User: The target is glutathione peroxidase from Pentapetalae.

Target sequence: MAAESSKPPQSVYDFTVKNAKGEDVKLSAYKGKVLLIVNVASQCGLTNSNYSELKTLYELYKDKGLEILAFPCNQFLGQEPGTDEAILEMACTRFKAEFPIFRKVDVNGKDAAPLYEFLKASKGGFLCKDIKWNFSKFLVDKEGKVVDRYAPTTSPLSMKKDIEKLLLQTS

Starting minibinder: SISEAERQRLMAKYKEDAAQIKADRENVKEYMKEAREIGGKNGERELKELQADLAQLYMKLALYKMLYQRLAQ

Advisor: All structures and binding changes here are computed from modelled interfaces, not measured.

User: What happens on changing binder leucine 57 to glutamine and lysine 60 to arginine?

Advisor: Both original residues rest against target Leu77. Together the replacements are predicted to destabilize the complex greatly, and no reliable binding pose emerges. Leu77 may need nonpolar company, though neither replacement can be blamed alone. The starting design remains the current lead.

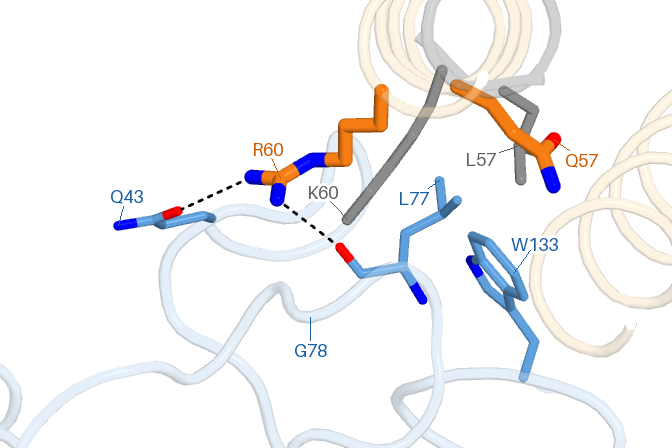
Leucine 57 to glutamine and lysine 60 to arginine, with old side chains gray, new ones orange, and target residues including Leu77 and Trp133 blue. Only one of the repeated predictions is pictured each time, with dashes for its possible hydrogen bonds; only those that persist from model to model count as bonds in the text.

User: What about binder asparagine 27 to histidine with aspartate 53 to glutamate?

Advisor: Asn27 hydrogen-bonds to the backbone of target Lys132. Asp53 bonds to the target's Gly45 backbone and Gln79 and touches its Trp133. Strong destabilization is predicted, with the binder's placement uncertain. Both new side chains are larger, so either could misalign closely spaced hydrogen bonds.

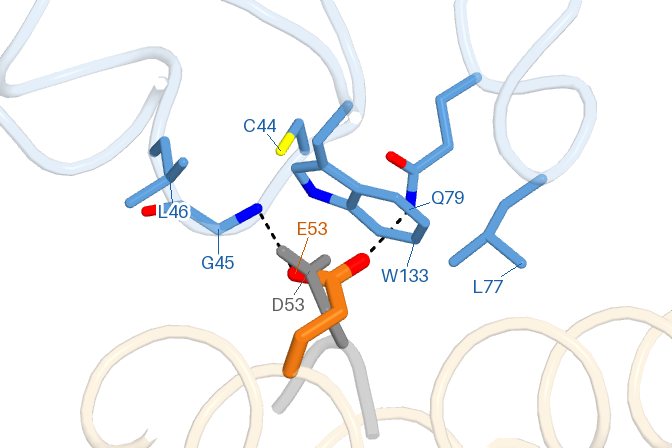
Aspartate 53 to glutamate, beside target Gly45, Gln79 and Trp133.

User: And binder aspartate 24 to phenylalanine?

Advisor: Asp24 lies against target Trp133. This variant is predicted to destabilize the complex severely, and its contacts cannot be trusted. Aromatic rings can pair well with tryptophan, but there may be too little room here.

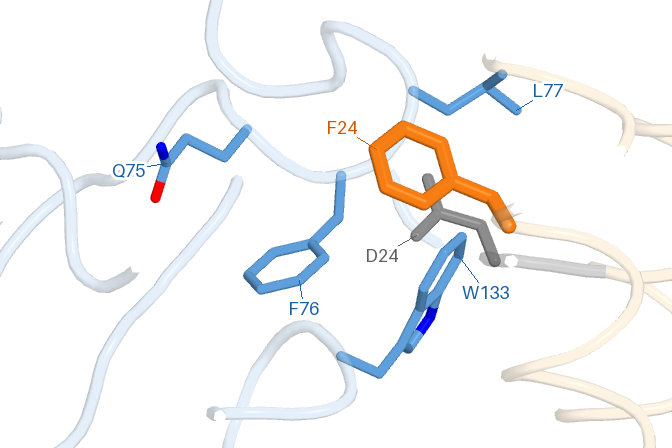
Aspartate 24 to phenylalanine, near target Phe76, Leu77 and Trp133.

User: How does binder tyrosine 31 to glutamine fare alongside glutamine 56 to asparagine?

Advisor: Tyr31 spans target Lys132, Trp133, Pro152 and Thr153, while Gln56 touches target Leu77. The pair is predicted to be highly destabilizing and yields no dependable pose. Losing the broad ring is a plausible cause, but shortening binder residue 56 could contribute.

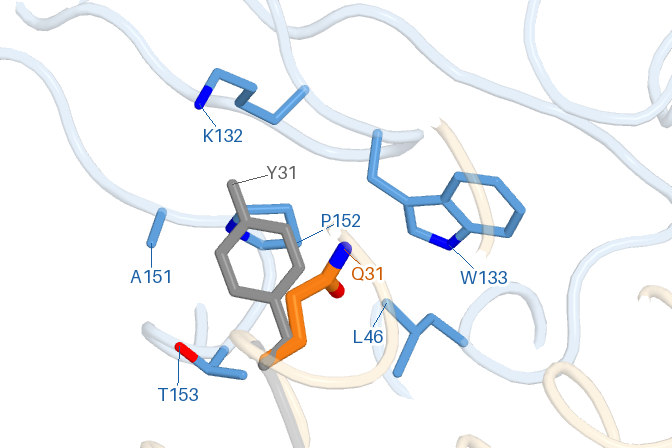
Tyrosine 31 to glutamine, overlaid on the earlier pose with target Lys132, Trp133, Pro152 and Thr153.

User: What does binder asparagine 27 to glutamate do?

Advisor: Asn27 sits against target Lys132 and bonds to its backbone. The prediction is a large destabilization, with no clear binding geometry. An acid beside lysine looks attractive, but glutamate is longer and lacks the amide hydrogen-bond donor that the backbone contact may need.

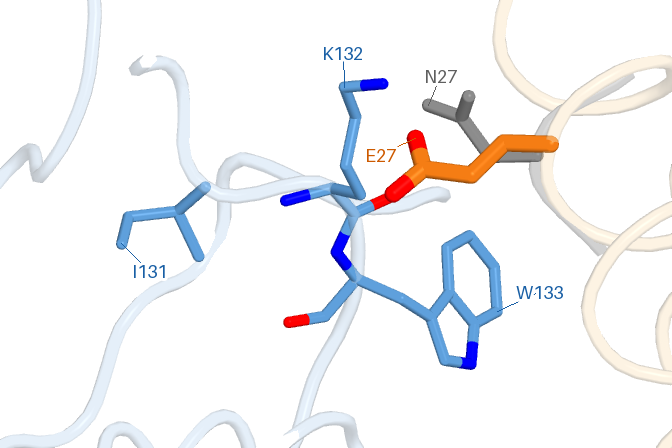
Asparagine 27 to glutamate, overlaid on the earlier pose beside target Lys132 and Trp133.

User: What about binder valine 28 to lysine?

Advisor: Val28 touches target Trp133. Lysine is predicted to destabilize the complex sharply, leaving the pose unresolved. A long, charged chain probably fits poorly where a compact hydrophobic group meets the indole ring.

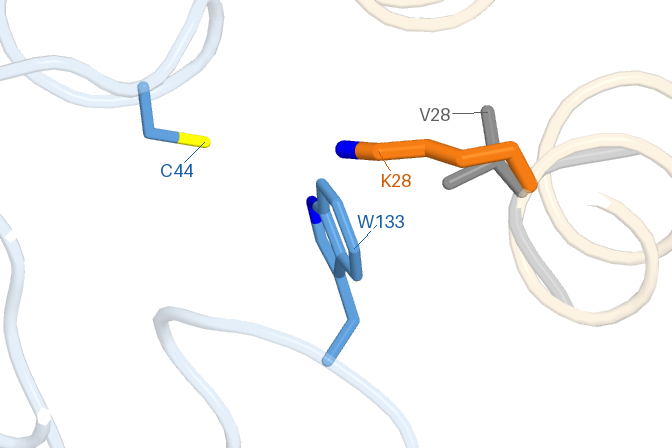
Valine 28 to lysine, overlaid on the earlier pose near target Cys44 and Trp133.

User: And binder arginine 45 to glutamine?

Advisor: Arg45 forms a salt bridge with target Glu53. This replacement is predicted to destabilize the complex, though less than the preceding ones. Its contacts are uncertain, but neutral glutamine cannot preserve the charge pair, which likely explains the cost.

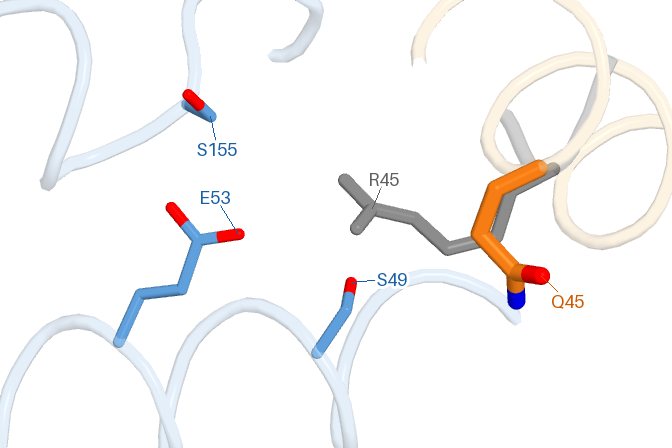
Arginine 45 to glutamine, with target Ser49, Glu53 and Ser155.

User: What follows from binder glutamate 49 to glycine?

Advisor: Glu49 contacts target Gly45 and Leu46 and hydrogen-bonds to target Ser49. Glycine is predicted to stabilize the complex greatly, and this variant becomes the current lead. Gly49 only grazes target Gly45, while binder Glu46 now meets target Leu46. The old side chain may crowd the target or partly bury a charge, costing more than its hydrogen bond returns.

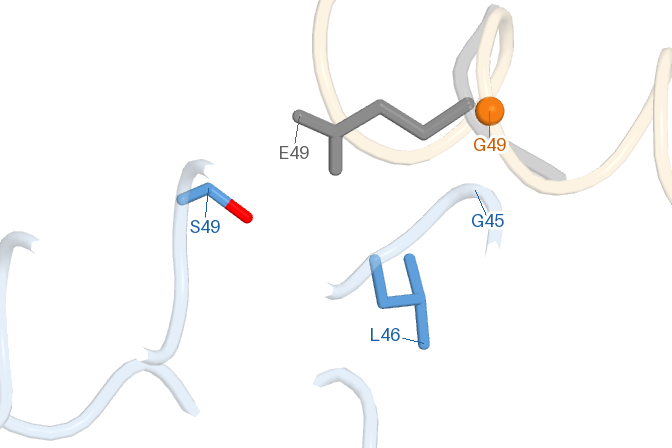
Glutamate 49 to glycine, opposite target Gly45, Leu46 and Ser49.

User: How about binder glutamate 46 to serine with aspartate 53 to threonine?

Advisor: In the current lead, Glu46 touches target Leu46 and bonds to target Ser49, and Asp53 still engages target Gly45, Gln79 and Trp133. A major destabilization is predicted, without a credible pose. Threonine may fail to reproduce aspartate's hydrogen bonds, although the two effects cannot be separated.

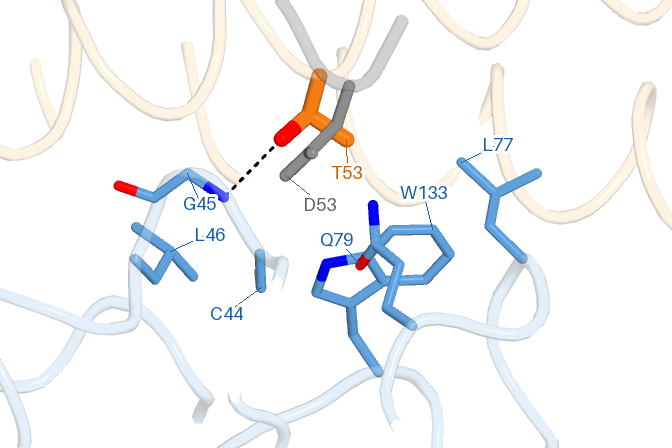
Aspartate 53 to threonine, among target Gly45, Gln79 and Trp133.

User: What about binder valine 28 to tyrosine?

Advisor: Val28 still leans on target Trp133. Tyrosine is predicted to destabilize the complex heavily, and the binder cannot be placed with confidence. Taken with the lysine variant, this suggests a space that admits only a small side chain.

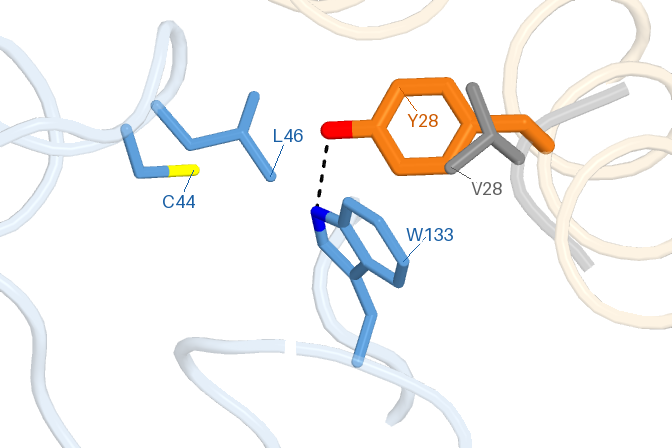
Valine 28 to tyrosine, near target Cys44, Leu46 and Trp133.

User: And binder isoleucine 21 to valine with glutamate 46 to alanine?

Advisor: Ile21 has no consistent target contact, whereas Glu46 engages target Leu46 and Ser49. The pair is predicted to stabilize the complex, so both join Gly49 in the current lead. Val21 also lacks a steady contact, Ala46 just brushes target Leu46, and binder Ile38 gains contact with target Thr153. Removing a charge beside leucine may help, but neither replacement is tested alone.

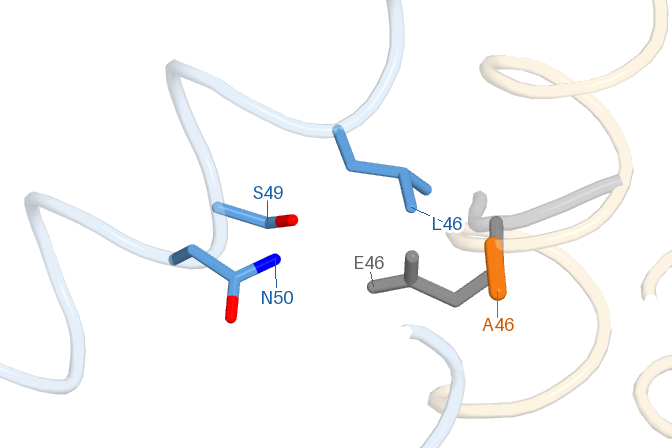
Glutamate 46 to alanine, with target Leu46, Ser49 and Asn50.

User: What does binder asparagine 27 to isoleucine do?

Advisor: Asn27 holds the backbone of target Lys132 by a hydrogen bond. The replacement is predicted to destabilize the complex and is not kept. Ile27 still touches Lys132 but loses the bond. Binder Asp53 gains a hydrogen bond to target Trp133, and binder Tyr31 loses contact with target Ala151. As with glutamate, the likely problem is the absence of asparagine's short amide.

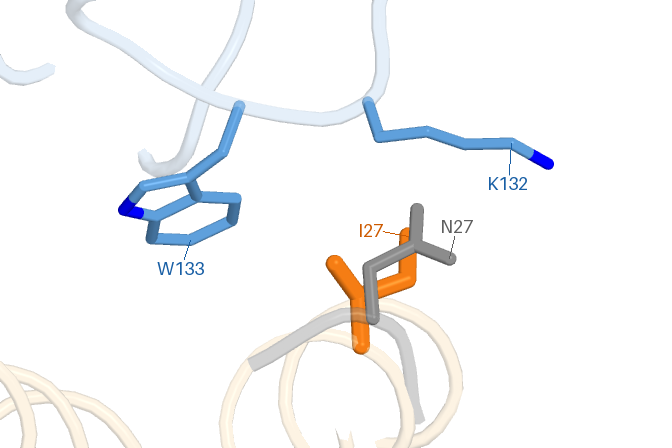
Asparagine 27 to isoleucine, beside target Lys132 and Trp133.

User: How does binder leucine 57 to alanine fare?

Advisor: Leu57 presses against target Leu77. Stabilization of the complex is predicted, and Ala57 enters the current lead. It keeps the Leu77 contact, and binder Val21 now reaches that leucine too. Binder Asp24 gains contact with target Phe76 and a hydrogen bond to the Leu77 backbone. A smaller, still nonpolar residue probably lets this target loop settle closer. Binder Tyr31 again loses target Ala151, so that contact seems dispensable.

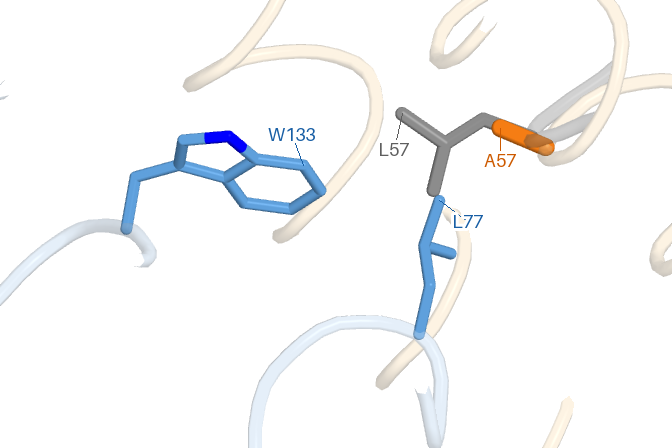
Leucine 57 to alanine, with target Leu77 and Trp133.

User: What about binder valine 21 to tyrosine?

Advisor: Val21 touches target Leu77. Predicted stability is essentially unchanged, so valine stays. Tyrosine meets the same leucine, suggesting that this position has room for bulk but gains nothing from it.

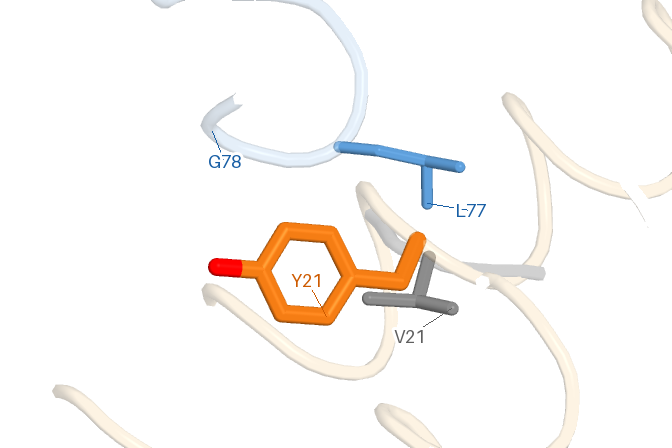
Valine 21 to tyrosine, near target Leu77 and Gly78.

User: And binder isoleucine 38 to leucine?

Advisor: Ile38 rests on target Thr153. The variant is predicted neither to stabilize nor to destabilize the complex appreciably, and the current lead stands. Leucine makes only glancing contact with Thr153, so close packing here probably matters little.

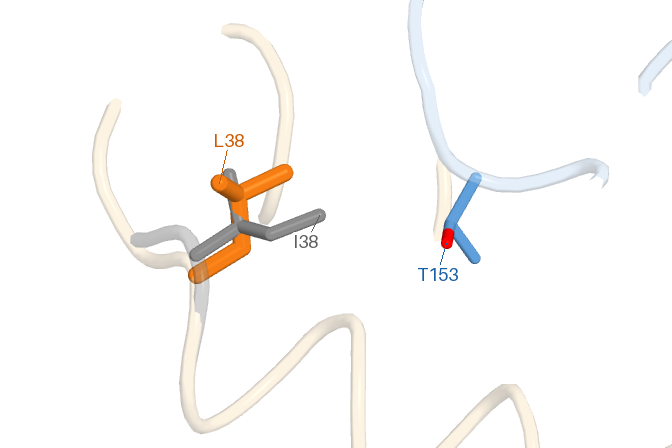
Isoleucine 38 to leucine, beside target Thr153.

User: What about binder asparagine 27 to arginine with aspartate 53 to leucine?

Advisor: Asn27 bonds to the target's Lys132 backbone. Asp53 sits against target Cys44 and Trp133 and bonds to target Gly45 and Gln79. These replacements are predicted to destabilize the complex strongly, and no trustworthy arrangement results. Leucine's side chain cannot hydrogen-bond and arginine is much longer than asparagine, so either or both polar anchors may fail.

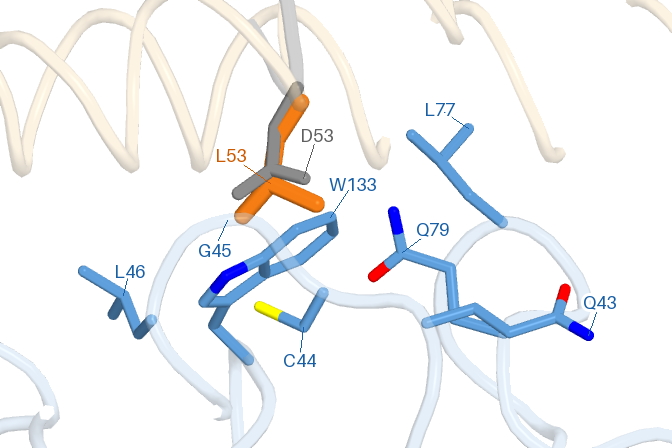
Aspartate 53 to leucine, overlaid on the earlier pose among target Cys44, Gly45, Gln79 and Trp133.

User: And binder glutamine 56 to threonine?

Advisor: In the current lead, Gln56 hydrogen-bonds to target Gln79. The complex is predicted to be about equally stable, so glutamine remains. Threonine touches target Leu77 instead, perhaps trading a polar contact for a nonpolar one of similar worth.

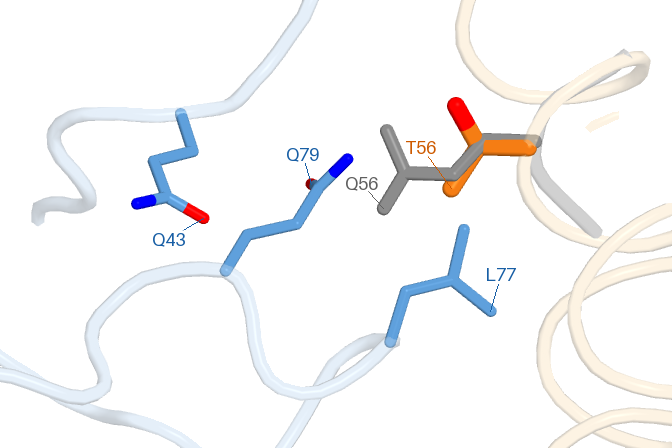
Glutamine 56 to threonine, with target Gln43, Leu77 and Gln79.

User: Which design comes out best overall?

Advisor: It carries isoleucine 21 to valine, glutamate 46 to alanine, glutamate 49 to glycine and leucine 57 to alanine. Together they are predicted to stabilize the complex greatly relative to the start, with a confidently modelled interface.

Final sequence: SISEAERQRLMAKYKEDAAQVKADRENVKEYMKEAREIGGKNGERALKGLQADLAQAYMKLALYKMLYQRLAQ

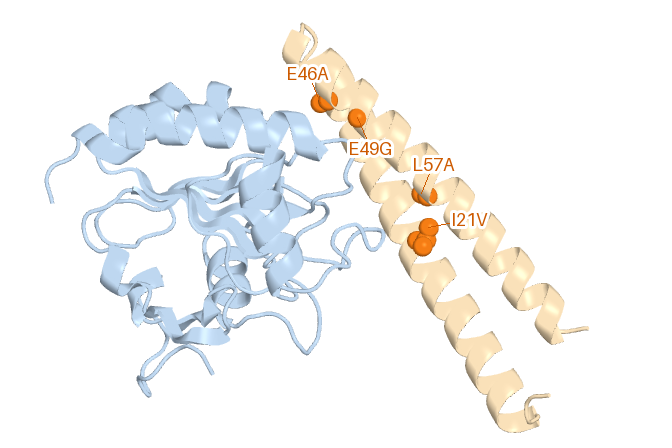
The whole final complex, with the target pale blue, the binder pale orange and side chains that differ from the start as orange spheres.

User: What does this target want from a binder?

Advisor: The predictions favor two helices fitted closely against a site made mostly of loops. On the binder's first helix, compact Asp24 and Val28 and the broad ring of Tyr31 meet target Trp133, while the short amide of Asn27 bonds to the target's Lys132 backbone. On the second, Arg45 supplies a positive partner for target Glu53, and Asp53 bonds to target Gly45 and Gln79. The case for binder Tyr31 and Asp53 is less direct, since each is replaced only alongside another residue.

Small side chains are favored at binder positions 49 and probably 46, facing target Gly45 and Leu46, and at 57, where alanine suits target Leu77. Binder positions 21, 38 and 56 tolerate the single replacements tried. The predictions argue against bulk at binder positions 24 and 28, glutamate at 49, and giving up the hydrogen bonds at 27 and 53 or the salt bridge at 45.